The target is Heme-binding protein 2.

Target sequence: MLKTVQQALFSTGLQMPKFIPVETQAEDYEVRNYDATKWASTSVSEMDFDSALNKGFMRLFNYIQGNNDKKMKVEMTAPVTCLVQAGEGPFCKSSFTISFYVPEEHQCDPPKPTEADVFIEDRKDMTVFVRTFGGFANAEKYKEELMKLSTSLTRDGQQFEDKMYYTAGYDSPFKIINRRNEVWLIKKH

Starting binder sequence: QKIDLSKLIPEFWQFFRDEMTDFLNEHGIDDFDDDGDEEIKKKLKPFEKLRDKYIKIILEAAKKQQ

Predicted structure:
């Protein structure tokens, strides 16, 4: 209990999904190859981004604290990702999928979520373009930084999925200075 | 004495995040680091004290419930 609580409060020593950096001449974004891995995920719709992120985080926090079929604790990881997808149809709002990376020791057989809205996602391997920025980020800030990333990719002739993006948060809300936030755009074939 | 940390931690995070976001929006601040504006760092001290208080409460509860 104490170690997991310390990890949640201080965001230090957290396991992260592995990636291979791809060499690029760009100075305002990086390119990463992520392998296929399992994530604990929950989808939230019909509310704003900040409310959805909070609700999803709470569900996933309960999962790693023992709300699973093995009643076991799972180590907290970074980042917390949120997949933002445009709704289909003329009046559909965005949907959000909040995710924790399943730590390596559980990748082969993650504990099964017992909450109906939590599932194990088989995230495919992907190449992402990443823009990193500091401070506290809300929906408006993420959209602003996403626009900057999109502009940089267009400048460089890169092709990316334009109907969805990821946000990635690395830090506890209690970290005030030197925060790390990211937006990811998925590279098209 | 028996504090449910799985509820207490998210509640503290939500409260702190909401207060910090309101403060930053009120002052038009969206980013800073340890080399940032000294006037802003001064205004952040009450939030740092609040944070440290909550961290103490949470850690003490976690130690007692090991």
């Amino acid at each position: 209990m104490l170690k997991t609580v310390q990890q949640a409060l201080f965001s230090t020593g957290l396991q992260m999904p592995k990636f291979i950096p791809v060499e690029t001449q760009a100075e305002d974004y990086e390119v990463r190859n992520y392998d296929a891995t399992k994530w604990a995920s929950t989808s939230v719709s019909e509310m704003d981004f900040d409310s959805a992120l909070n609700k999803g985080f709470m569900r996933l926090f309960n999962y790693i604290q023992g709300n699973n079929d093995k009643k076991m604790k799972v180590e907290m990881t970074a980042p917390v990702t949120c997949l933002v997808q445009a709704g289909e149809g003329p009046f559909c709002k965005s949907s959000f999928t909040i995710s924790f990376y399943v730590p390596e020791e559980h990748q082969c057989d993650p504990p099964k979520p017992t909450e109906a809205d939590v599932f194990i996602e088989d995230r495919k391997d992907m190449t992402v373009f990443v823009r990193t920025f500091g401070g506290f980020a809300n929906a408006e800030k993420y959209k602003e930084e996403l626009m900057k990333l999109s502009t940089s990719l267009t400048r460089d002739g890169q092709q990316f999925e334009d109907k969805m993006y990821y946000t990635a948060g690395y830090d506890s809300p209690f970290k005030i200075i030197n925060r790390r936030n990211e937006v990811w755009l998925i590279k098209k074939h | 004495q028996k504090i449910d940390l799985s509820k207490l931690i998210p509640e503290f995070w939500q409260f702190f995040r909401d207060e910090m976001t309101d403060f930053l929006n009120e002052h038009g601040i969206d980013d800073f680091d340890d080399d940032g504006d000294e006037e802003i760092k001064k205004k952040l001290k009450p939030f740092e004290k609040l944070r440290d208080k909550y961290i103490k409460i949470i850690l003490e509860a976690a130690k007692k419930q090991q």

All structures and changes in binding described here come from computation, not from measurement.

## Mutant 1: I55W

Problem: The starting binder cannot be placed reliably on the target, so its Ile55, in helix 2, has no known partners. What does I55W do?

Solution: The substitution is predicted to be deleterious and is dropped. The mutant's placement is also uncertain, so contacts cannot explain why.

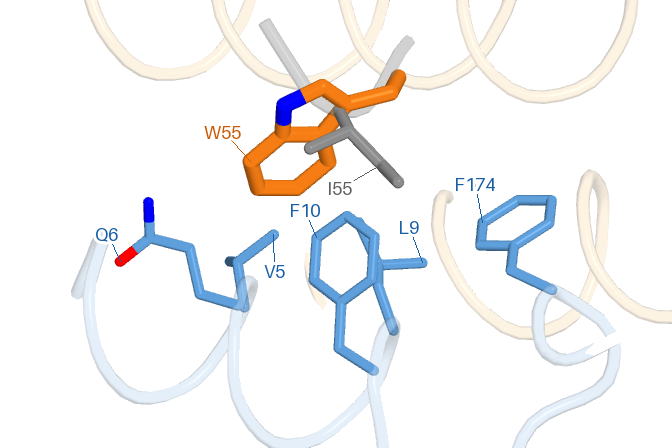
I55W, with the old side chain in gray, the new one in orange, and target Leu9, Phe10 and Phe174 in blue. Dashes in these pictures mark polar contacts in a single prediction; a bond that most other predictions lack is treated as absent in the text.

## Mutant 2: R17Y

Problem: Binder Arg17, in helix 1, likewise has no defined contacts. Does trading its charge for an aromatic ring, R17Y, matter?

Solution: The predicted effect is neutral. No clear binding mode emerges, and Arg17 stays.

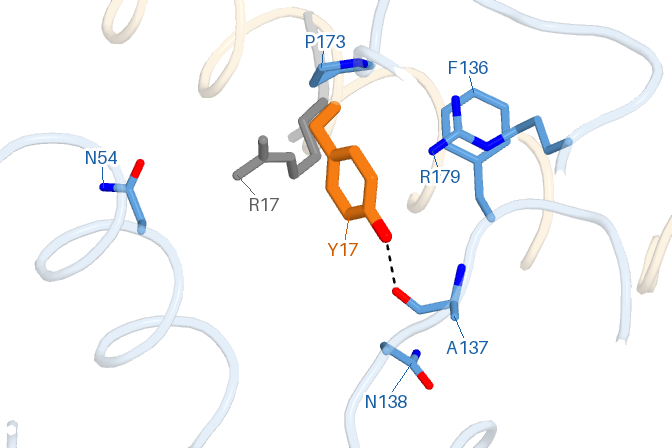
R17Y, with target Asn54, Phe136 and Pro173.

## Mutant 3: F12W and I58Y

Problem: F12W enlarges a ring in helix 1, and I58Y adds one to helix 2, both at binder positions with unknown partners. How does the pair fare?

Solution: This mutant is predicted to bind worse and is discarded. Its position remains unresolved, and neither substitution can be blamed alone.

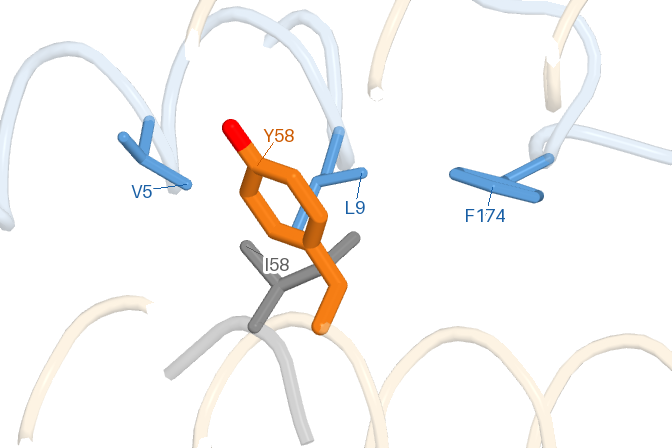
I58Y, with target Val5, Leu9 and Phe174.

## Mutant 4: W13Y and F16L

Problem: W13Y and F16L shrink two aromatic residues in binder helix 1 whose contacts are undefined. What follows?

Solution: The pair is predicted to be neutral and is not kept, although the binder now has a defined position. Its Tyr13 hydrogen-bonds to the backbone of target Ala8 and meets target Phe57, Ser172, Pro173 and Phe174. Its Leu16 also touches the last two.

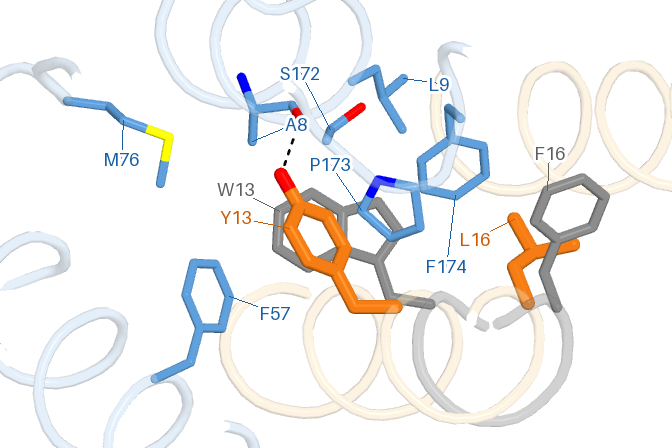
W13Y and F16L, with target Ala8, Phe57, Pro173 and Phe174.

## Mutant 5: M20F

Problem: Binder Met20, in helix 1, has no assigned partners. What happens when M20F replaces its flexible chain with a rigid ring?

Solution: Binding is predicted to be weaker, so Met20 remains. Without a trustworthy placement, the cause is unclear.

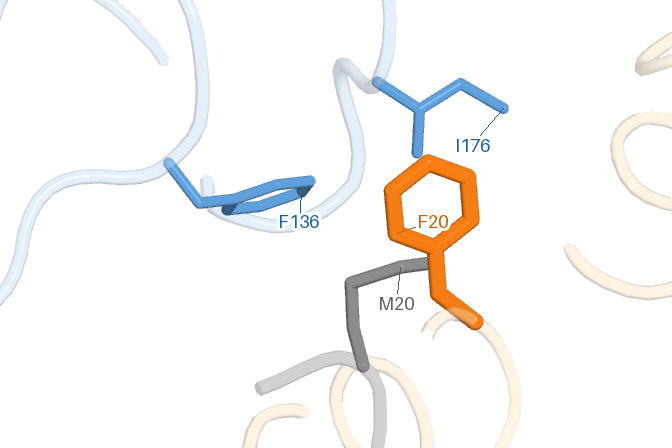
M20F, with target Phe136 and Ile176.

## Mutant 6: R17S

Problem: R17S cuts binder Arg17, its contacts still unknown, down to a small polar residue. Does length matter here?

Solution: The change is predicted to be neutral and is set aside. Ser17 only grazes target Pro173. Since tyrosine is also tolerated, this position seems undemanding in the starting design.

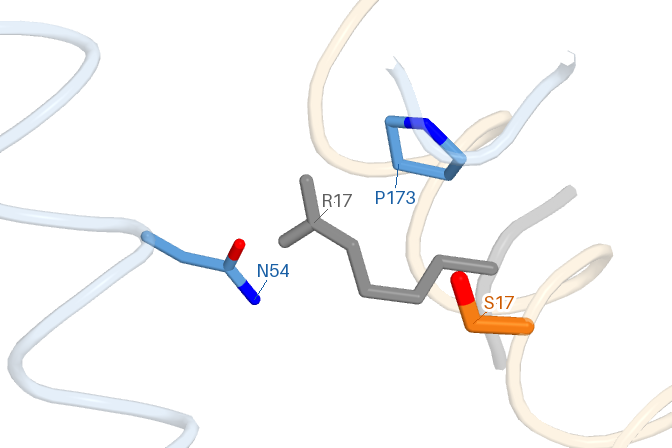
R17S, with target Asn54 and Pro173.

## Mutant 7: E48M

Problem: Binder Glu48, in helix 2, has no established contacts. What does making it hydrophobic with E48M do?

Solution: The mutant is predicted to bind about as well, and it has no settled position either. The starting sequence remains the best design so far.

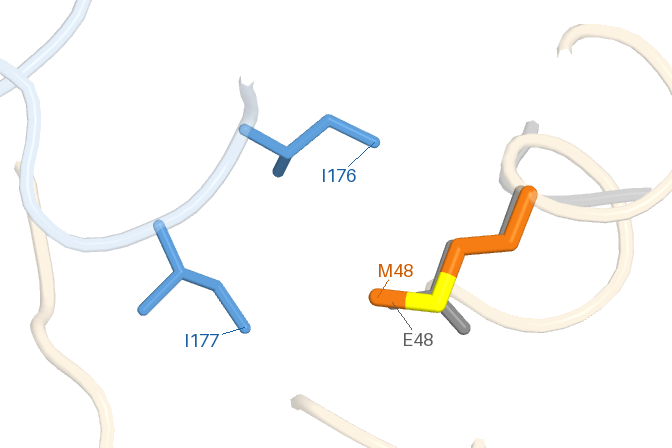
E48M, with target Ile176 and Ile177.

## Mutant 8: G36M

Problem: Binder Gly36 lies in the loop between the helices, with no known partners. What comes of giving it a side chain through G36M?

Solution: The mutant is predicted to bind far more tightly and becomes the best design so far. The binder now has a defined placement, with Met36 against target Ile177. This hydrophobic contact may anchor the loop, and losing glycine may also restrain its backbone.

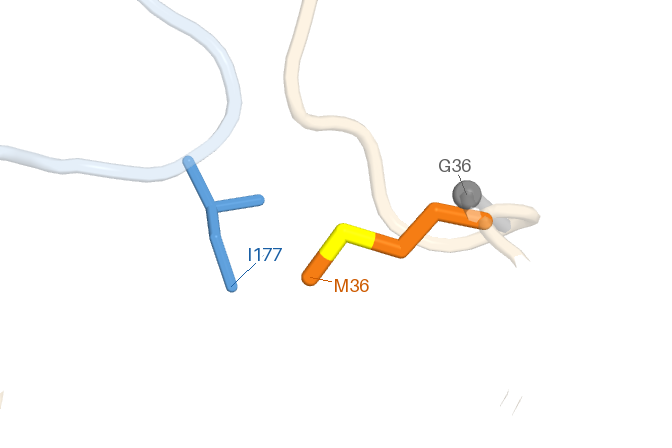
G36M, with target Ile177.

## Mutant 9: F32I and D34L

Problem: In the same loop, binder Phe32 touches target Phe136, Ile176 and Ile177, while binder Asp34 hydrogen-bonds to target Asn178. How do F32I and D34L fare together?

Solution: They are predicted to destabilize the complex and are dropped. Ile32 retains a backbone hydrogen bond to Asn178 but loses Phe136, and Leu34 trades its hydrogen bond for contact with Ile177. Binder Met36 leaves Ile177, and binder Arg51 loses its hydrogen bond to the backbone of target Phe174. Any of these losses could contribute.

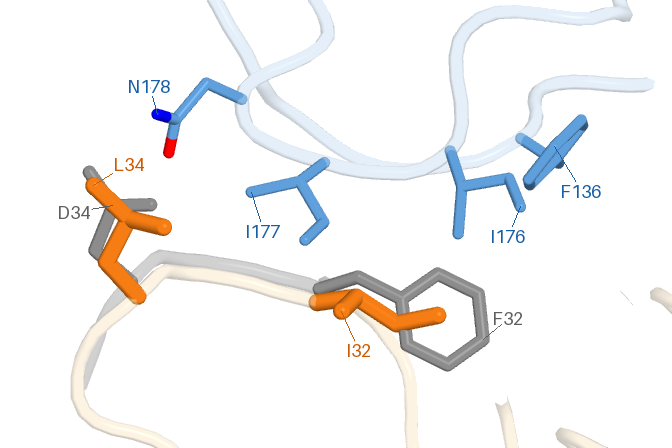
F32I and D34L, with target Phe136, Ile176, Ile177 and Asn178.

## Mutant 10: D31A

Problem: Binder loop residue Asp31 rests against target Gly134 and Gly135, hydrogen-bonding to the latter's backbone. What does removing its carboxylate with D31A do?

Solution: The predicted effect is neutral, and alanine is not adopted. Ala31 touches only Gly134, while binder Gln66 gains target Leu2. The hydrogen bond appears dispensable, unless that gain offsets it.

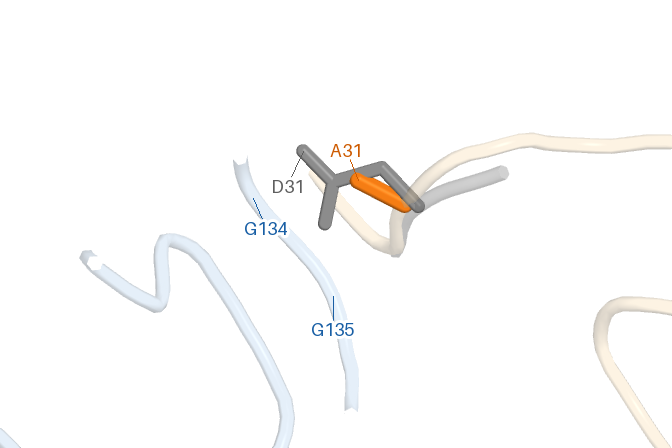
D31A, with target Gly134 and Gly135.

## Mutant 11: W13F and D31E

Problem: Binder Trp13 contacts target Ala8, Phe57, Pro173 and Phe174, and binder Asp31 lies against target Gly134 and Gly135. What if W13F shrinks the ring while D31E lengthens the acid?

Solution: The pair is predicted to be beneficial, and both are carried forward. Phe13 exchanges Ala8 for target Leu9, and Glu31 hydrogen-bonds to the Gly134 backbone. Binder Ile9 gains target Val5 and Phe61, binder Gln14 takes over target Asn54 from binder Pro10, and binder Ile58 loses Phe174. The smaller ring may let helix 1 settle differently, but neither substitution can be credited alone.

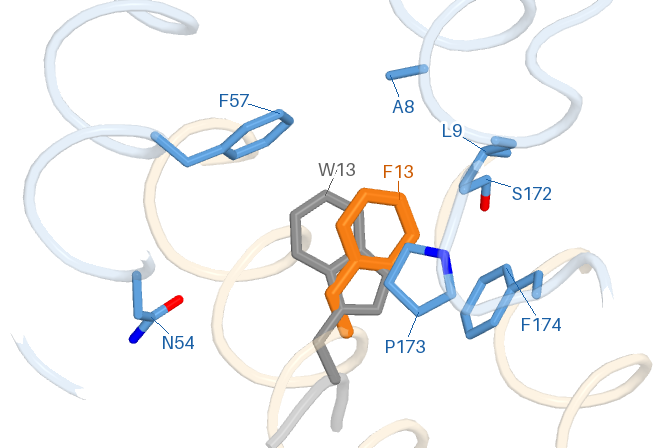
W13F, with target Ala8, Leu9, Phe57, Pro173 and Phe174.

## Mutant 12: L59M

Problem: Binder Leu59, in helix 2, touches target Leu9. Does the longer reach of L59M make a difference?

Solution: It is predicted to be neutral, so leucine stays. Met59 adds target Leu2 and Gln6, binder Lys7 gains target Met58, and binder Gln14 loses target Asn54. The added contacts may be too peripheral to matter.

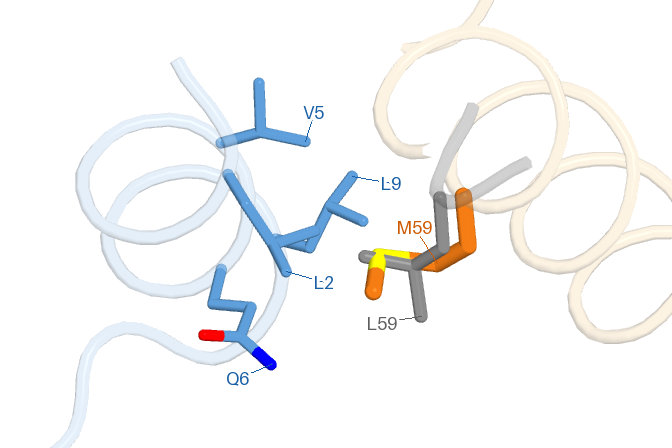
L59M, with target Leu2, Gln6 and Leu9.

## Mutant 13: I55V

Problem: In the best design so far, Ile55 sits against target Phe10 and Phe174. What does trimming one carbon with I55V do?

Solution: The predicted effect is negative, and isoleucine is retained. Val55 keeps both partners, but binder Met20 loses target Ile176 and binder Phe32 loses target Phe136. With tryptophan also unfavorable in the starting design, isoleucine may be the size that seats the binder well.

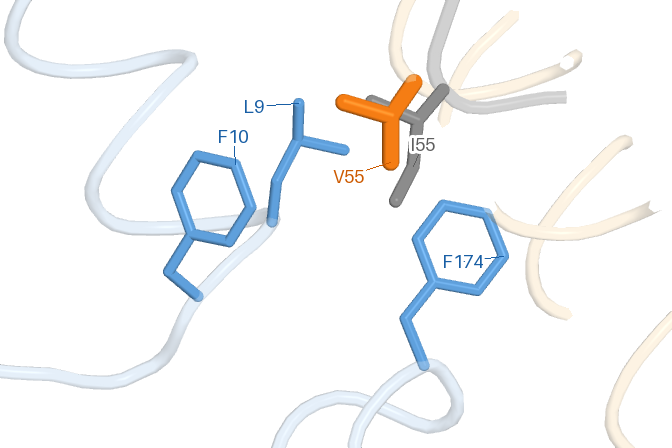
I55V, with target Leu9, Phe10 and Phe174.

## Mutant 14: P10V

Problem: Binder Pro10, in helix 1, contacts target Phe57 and Met58. How does P10V affect the complex?

Solution: It is predicted to stabilize the complex and is kept. Val10 holds both partners and adds target Asn54. Binder Ile58 regains target Phe174, although binder Ile9, Gln14 and Ala62 lose some packing. Valine may fill this patch better while restoring a backbone NH to the helix.

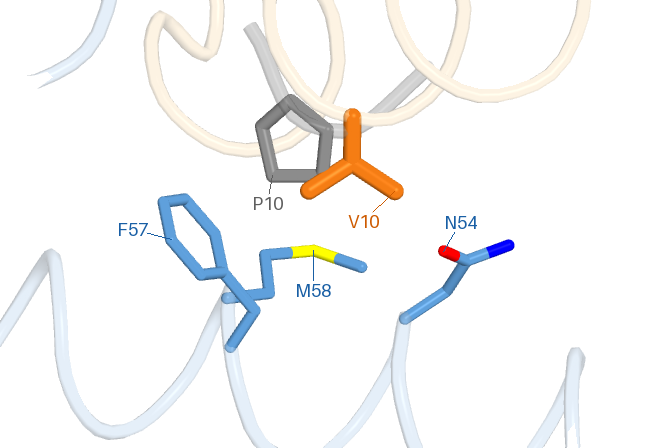
P10V, with target Asn54, Phe57 and Met58.

## Mutant 15: L44W

Problem: Binder Leu44, in helix 2, only brushes target Ile176. What does a larger side chain, L44W, bring?

Solution: This mutant is predicted to bind far more weakly and is rejected. Trp44 does reach Ile176, and some contacts form elsewhere. However, binder Leu24 and Phe32 both lose target Phe136, and binder Glu31 loses its hydrogen bond to target Gly134. The bulky ring probably displaces the loop and neighboring helix.

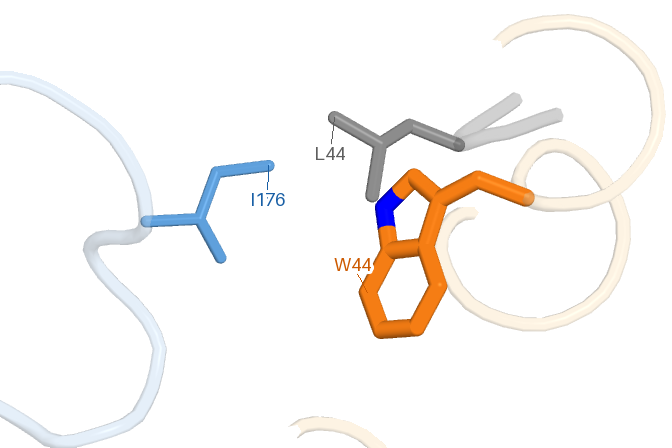
L44W, with target Ile176.

## The final design

The best design overall is mutant 14, which carries P10V, W13F, D31E and G36M. It is predicted to bind far better than the start, with a confidently modelled interface.

Final sequence: QKIDLSKLIVEFFQFFRDEMTDFLNEHGIDEFDDDMDEEIKKKLKPFEKLRDKYIKIILEAAKKQQ

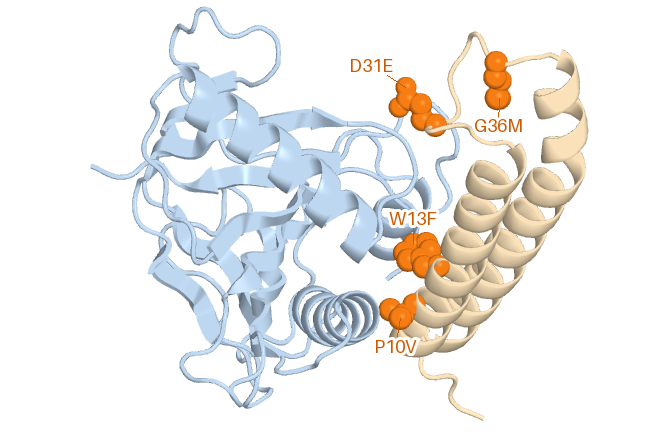
The final complex, with the target pale blue, the binder pale orange, and side chains that differ from the start as orange spheres.

## What this target wants

The predictions favor a largely hydrophobic binder face. Around target Pro173 and Phe174, that means aromatic residues at binder positions 13, 16 and 54 and a medium-sized, branched Ile55, with binder Arg51 hydrogen-bonding to the target backbone. Against target Phe57 and Met58, they prefer valine to proline at binder position 10.

In the binder loop, they favor Met36 against target Ile177 and an aromatic Phe32, which joins binder Met20 and Leu24 around target Phe136. Binder Glu31 and Asp34 supply hydrogen bonds, though position 31 tolerates alanine.

The predictions argue against tryptophan at binder positions 44 and 55, phenylalanine at 20, valine at 55, and the pairs F12W with I58Y and F32I with D34L. A new local contact appears worth little if it costs the grip on target Phe136.